Researcher: How does a binder cover exposed hydrophobic side chains while satisfying the charged groups around them? That is the problem at this site on a PTS EIIA type-2 domain-containing protein from Lactobacillales.

The target is: MEIFVNDAANNVKSYQEAIQLSGGKLVEAGMIDPQYIDACIDREADFPTGLLLANGEGIAMPHGNSDLVKKDSLSVVRAKNPIEFGRMEDKDQKVNCSLIFNLALASGQQHLSILRKLIGLFQDEAFVKTCQTASKEEVQSFIANQLAE

The starting 94-residue minibinder is: SKAIEAQRNLYKYLRRKKAFKVLTENPKLKEVAEKVQKFKSSYTPEIPDEEFLNALDNLKKLIRKKLSDPKEQKKFIEKAENIFDQFYTLMYLQ

Modeller: Every structure and binding outcome here is computed, not measured. The binder's fourth helix lies across target Phe47, Met88, Leu112 and Ile119, with target Arg43, Glu89 and Arg116 nearby. Each mutant is built on the running best and compared with it.

Researcher: Is there any binding benefit from Arg15 to Met, in the binder's first helix?

Modeller: Yes, a predicted benefit, and it becomes the running best. Arginine has no steady target contact, while methionine grazes target Glu89. Binder Gln86 gains a hydrogen bond to the backbone of target Met88, so the benefit may be indirect.

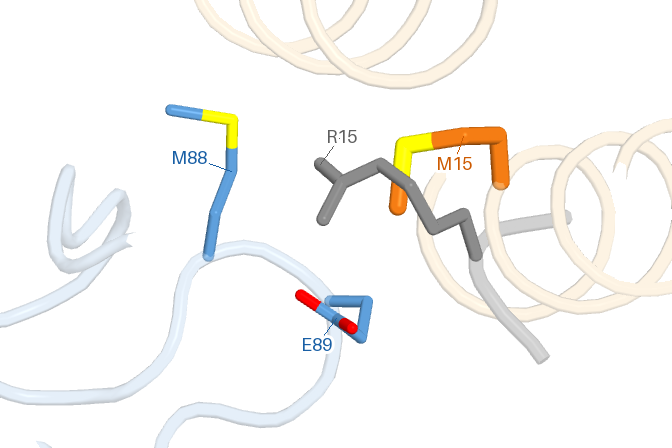
Arg15 to Met near target Met88 and Glu89, with the old side chain gray, the new one orange and target residues blue. These views use one predicted model apiece and draw its polar contacts as dashes; the text counts only contacts that most of the models share.

Researcher: Are Lys18 to Ile and Thr89 to Trp together expected to enhance or reduce affinity?

Modeller: They are expected to reduce it greatly, and both are dropped. In the first helix, position 18 loses its hydrogen bond to the backbone of target Asp46. In the fourth, tryptophan trades threonine's contacts with target Leu51 and Ile119 for Met61, His63 and Leu115. Its bulk may disturb the fit, but either substitution could be responsible.

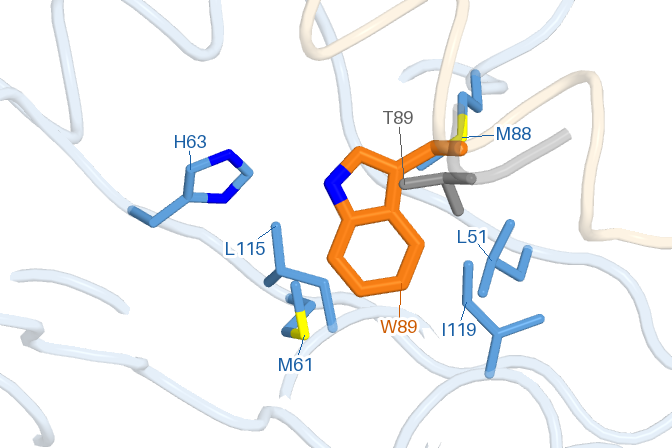
Thr89 to Trp among target Leu51, Met61, His63, Met88, Leu115 and Ile119.

Researcher: How do Glu78 to Lys and Tyr92 to Leu, both in the fourth helix, affect recognition?

Modeller: Predicted recognition improves, and both carry forward. Lysine only brushes target Asn65, where glutamate makes a hydrogen bond. Leucine preserves tyrosine's packing against target Arg116 and Ile119 and its backbone hydrogen bond to Gln123, so the ring seems dispensable. This mutant cannot apportion the credit.

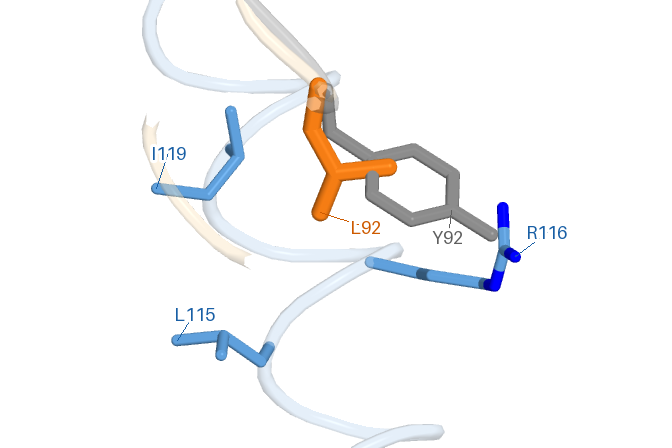
Tyr92 to Leu beside target Leu115, Arg116 and Ile119.

Researcher: Is Ile47 to Ser with Lys78 to Phe a favourable change?

Modeller: No, it is predicted to be unfavourable, so neither stays. Binder position 47, in a loop, goes from grazing target Arg116 to a backbone hydrogen bond with it. The new phenylalanine leaves target Asn65 for Arg43 and Phe47, while binder Lys18 loses its hold on target Asp46 and Phe47. The ring may displace a useful neighbour.

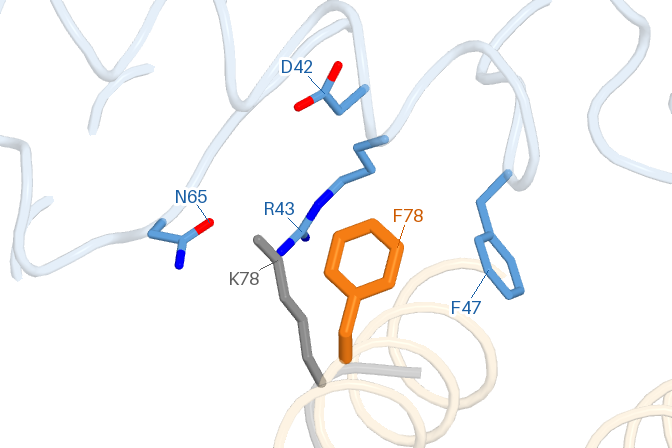
Lys78 to Phe with target Asp42, Arg43, Phe47 and Asn65.

Researcher: Does binding benefit from Thr89 to Val with Leu93 to Glu?

Modeller: No, the pair is a large predicted liability and is discarded. Valine keeps threonine's contacts and adds target Met61 and Leu115. In the binder's tail, however, a leucine lightly touching target Leu51, Ile119 and Gln123 becomes a carboxylate near target Glu89. Charge repulsion is a plausible cause.

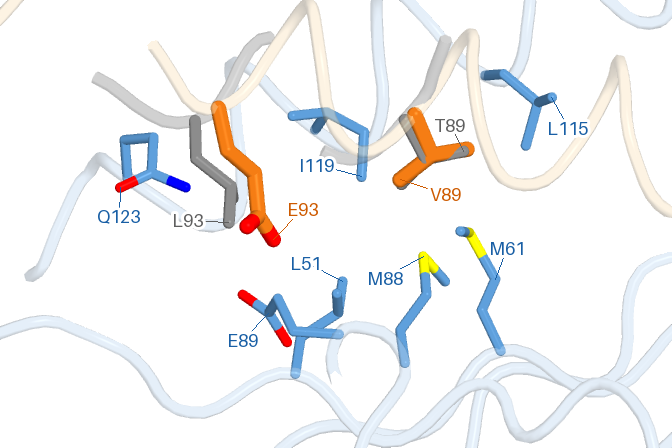
Thr89 to Val and Leu93 to Glu amid target residues including Leu51, Met88, Glu89 and Ile119.

Researcher: Should Ile83 to Leu, in the fourth helix, enhance or reduce affinity?

Modeller: It is expected to reduce it, so the running best stands. Both isomers rest against target Phe47, but binder Gln86 loses its hydrogen bond to the backbone of target Met88. Different branching may shift the local fit.

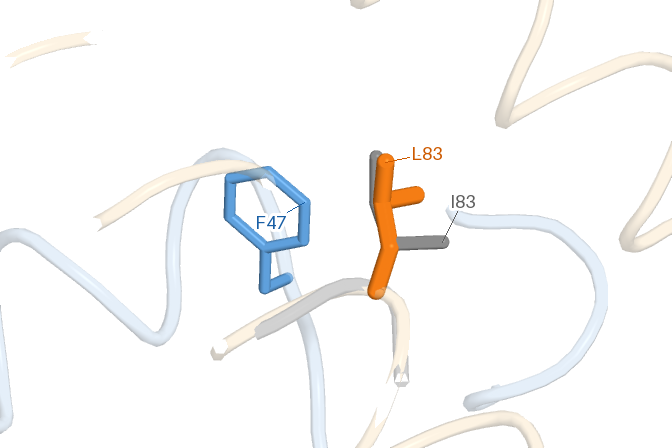
Ile83 to Leu beside target Phe47.

Researcher: What do Gln86 to Gly and Leu90 to Trp do to recognition?

Modeller: Modelled recognition suffers badly, and neither is kept. From the fourth helix, glutamine packs against target Phe47 and Met88 and hydrogen-bonds to the backbones of Pro48 and Met88. Glycine gives up nearly all of that and generally weakens helices. Tryptophan retains leucine's contact with target Glu89 but loses Met88, so both may contribute.

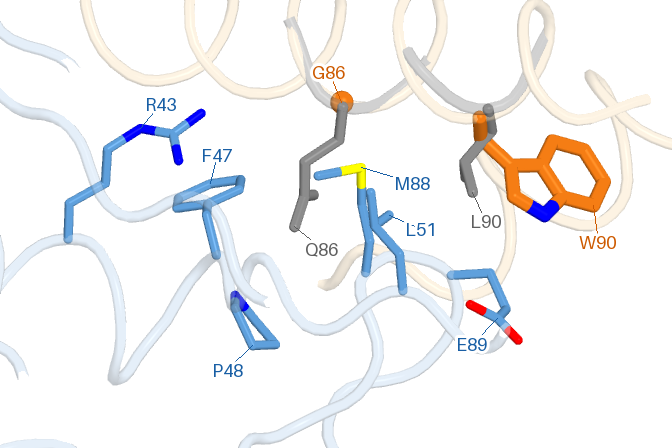
Gln86 to Gly and Leu90 to Trp near target Phe47, Pro48, Met88 and Glu89.

Researcher: Is Tyr11 to Arg with Asn82 to Ser favourable for binding?

Modeller: No, the prediction is unfavourable, and both are set aside. In the first helix, arginine keeps tyrosine's contact with target Glu89 and adds a salt bridge. In the fourth, serine swaps packing against target Arg43 for a hydrogen bond. Losses elsewhere may outweigh these gains, including contacts with target Arg116 and binder Gln86's bond to target Met88.

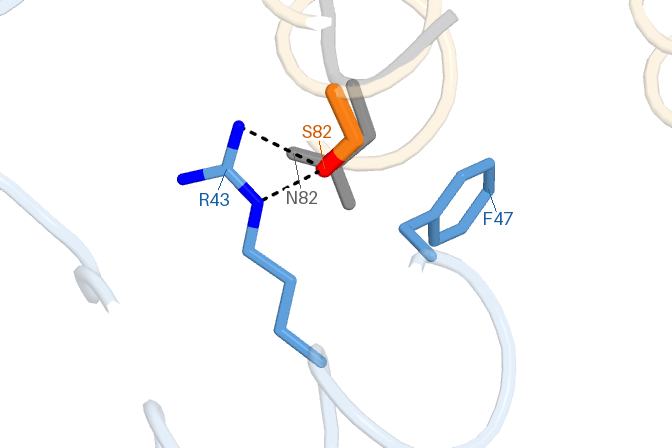
Asn82 to Ser beside target Arg43 and Phe47.

Researcher: Any binding benefit from Lys40 to Ile together with Ile83 to Leu?

Modeller: Yes, a predicted benefit, and both join the running best. Position 83 still lies against target Phe47, and position 40, in the second helix, has no steady target contact before or after. Since Leu83 alone fares worse, Ile40 evidently makes the difference in this pairing, though the contacts do not explain how.

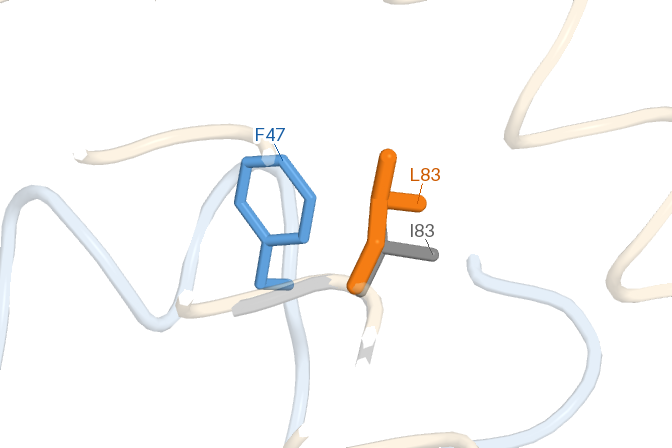
Ile83 to Leu next to target Phe47.

Researcher: Is Phe20 to Lys expected to be affinity-enhancing or affinity-reducing?

Modeller: It is expected to be neither, so Phe20 stays. Neither side chain at this first-helix position steadily contacts the target, and binder Val22's new packing against target Phe47 brings no evident advantage.

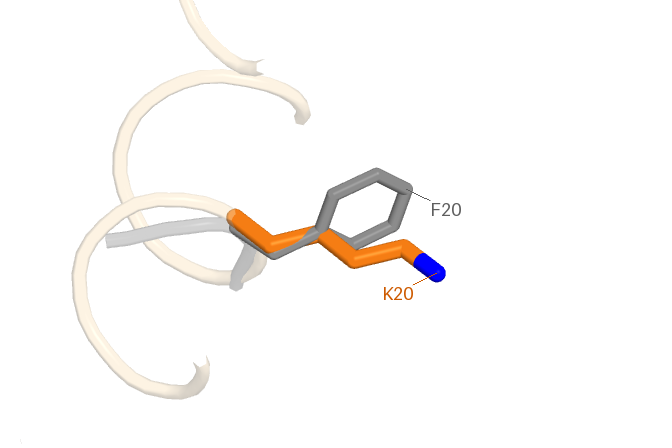
Phe20 to Lys, with no target residue close enough to draw.

Researcher: How does recognition respond to Lys78 to Ile with Leu90 to Phe?

Modeller: Predicted recognition suffers, and the pair is dropped. In the running best, Lys78 now hydrogen-bonds to target Asn65, whereas isoleucine can only pack there. Phenylalanine contacts target Met88 and Glu89 as leucine does, but binder Gln86 loses its bond to the backbone of target Pro48. Either lost bond could matter.

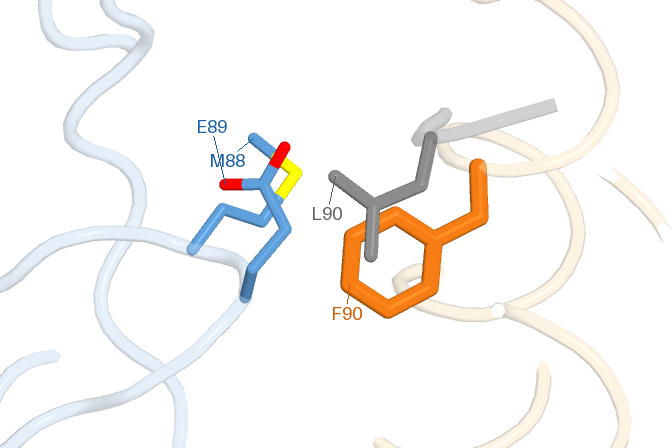
Leu90 to Phe beside target Met88 and Glu89.

Researcher: Is returning Lys78 to Glu favourable?

Modeller: It is predicted to be neutral, so lysine remains. Both hydrogen-bond to target Asn65, and the sign of the charge seems unimportant. This suggests that Tyr92 to Leu supplies the gain in the earlier pairing with Glu78 to Lys.

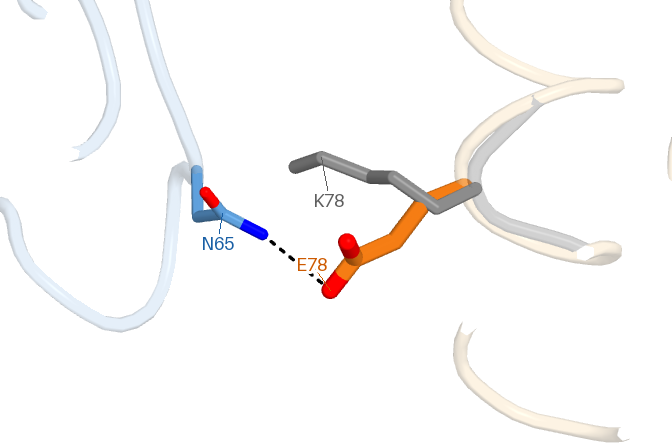
Lys78 to Glu beside target Asn65.

Researcher: Is there any benefit from Lys18 to Ile alone?

Modeller: None. It is a predicted liability, so Lys18 stays. Lysine's long chain lies against target Phe47 and hydrogen-bonds to the backbone of Asp46. Isoleucine does neither and merely brushes target Glu89, probably lacking both the reach and the polar tip. The larger loss when it accompanies Trp89 suggests that tryptophan adds harm.

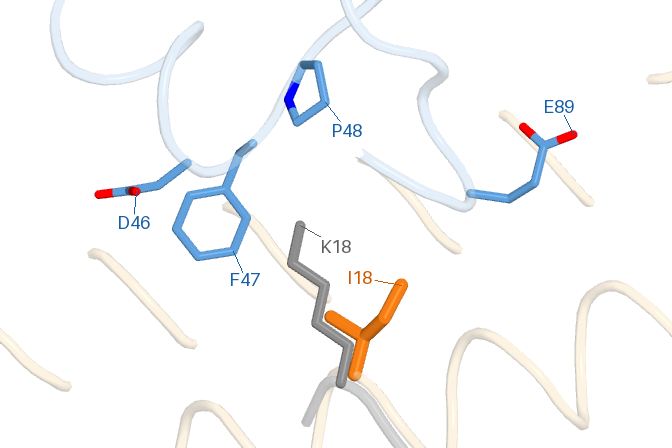
Lys18 to Ile with target Asp46, Phe47, Pro48 and Glu89.

Researcher: Would Thr89 to Val alone enhance or reduce affinity?

Modeller: Neither is expected, and threonine is retained. The similarly sized valine keeps target Met88 and Ile119 and adds Leu51 and Leu115, while binder Tyr88 loses packing against target Arg116. That points to Glu93 as the main problem in the earlier pair, although the running best has since changed.

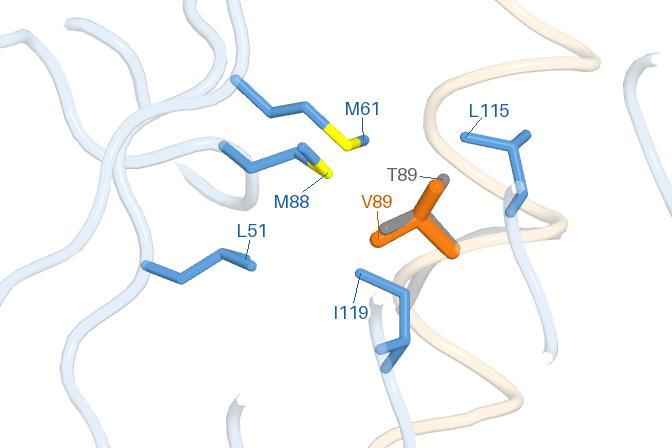
Thr89 to Val among target Leu51, Met61, Met88, Leu115 and Ile119.

Researcher: Is Lys79 to Val with Gln86 to Met a favourable change?

Modeller: No, it is predicted to be strongly unfavourable, and neither is kept. In the fourth helix, valine scarcely reaches target Phe47, which lysine packs against. Methionine preserves glutamine's packing against target Phe47 and Met88 but loses its hydrogen bonds to the target backbone. Both mutants lacking Gln86 fare far worse, suggesting those bonds matter, though each carries a second substitution.

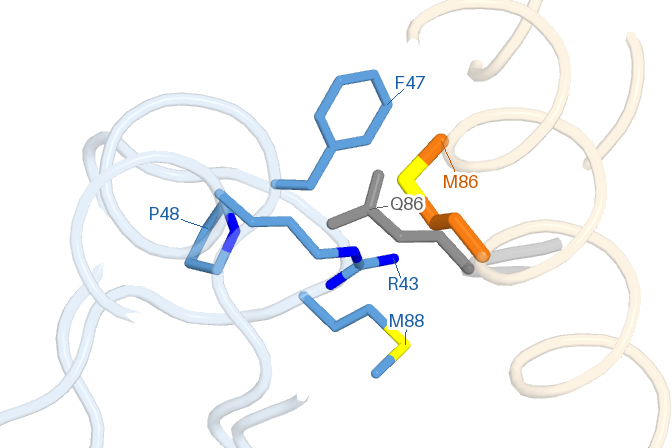
Gln86 to Met with target Arg43, Phe47, Pro48 and Met88.

Researcher: Which design is best overall?

Modeller: The one combining Arg15 to Met, Lys40 to Ile, Glu78 to Lys, Ile83 to Leu and Tyr92 to Leu. Its predicted binding is far better than the starting design's, and its interface is modelled with confidence.

Its sequence is: SKAIEAQRNLYKYLMRKKAFKVLTENPKLKEVAEKVQKFISSYTPEIPDEEFLNALDNLKKLIRKKLSDPKEQKKFIKKAENLFDQFYTLMLLQ

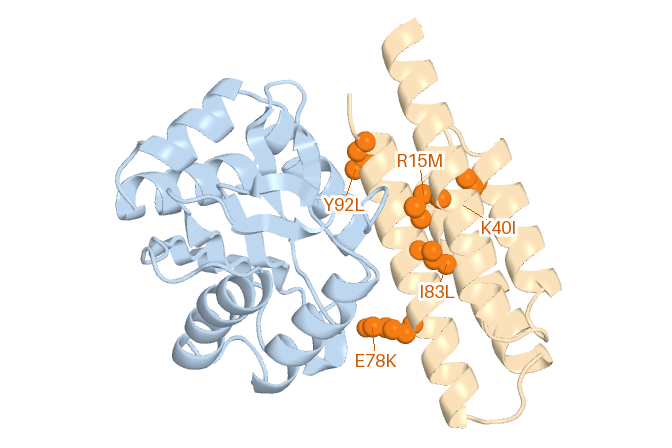
The final complex, with the target pale blue, the binder pale orange and side chains that differ from the start as orange spheres.

Researcher: What does this target want from a binder?

Modeller: The predictions favour hydrophobic packing combined with hydrogen bonds to the target backbone, which binder Lys18 and Gln86 both supply around target Phe47. Binder Asp49 and Asp85 pair with target Arg116 and Arg43 respectively, and binder Tyr88 covers target Leu112 and Leu115, though no mutant tests these three.

On the binder, the predictions lean toward a small threonine or valine at 89, leucine at 90 and 92, and a polar side chain of either charge at 78. Leu83 is favoured only alongside Ile40. They argue against stripping the polar tip from 18 or 86 and, on the evidence of paired substitutions, against aromatic bulk at 78, 89 or 90 and a negative charge at 93, near target Glu89.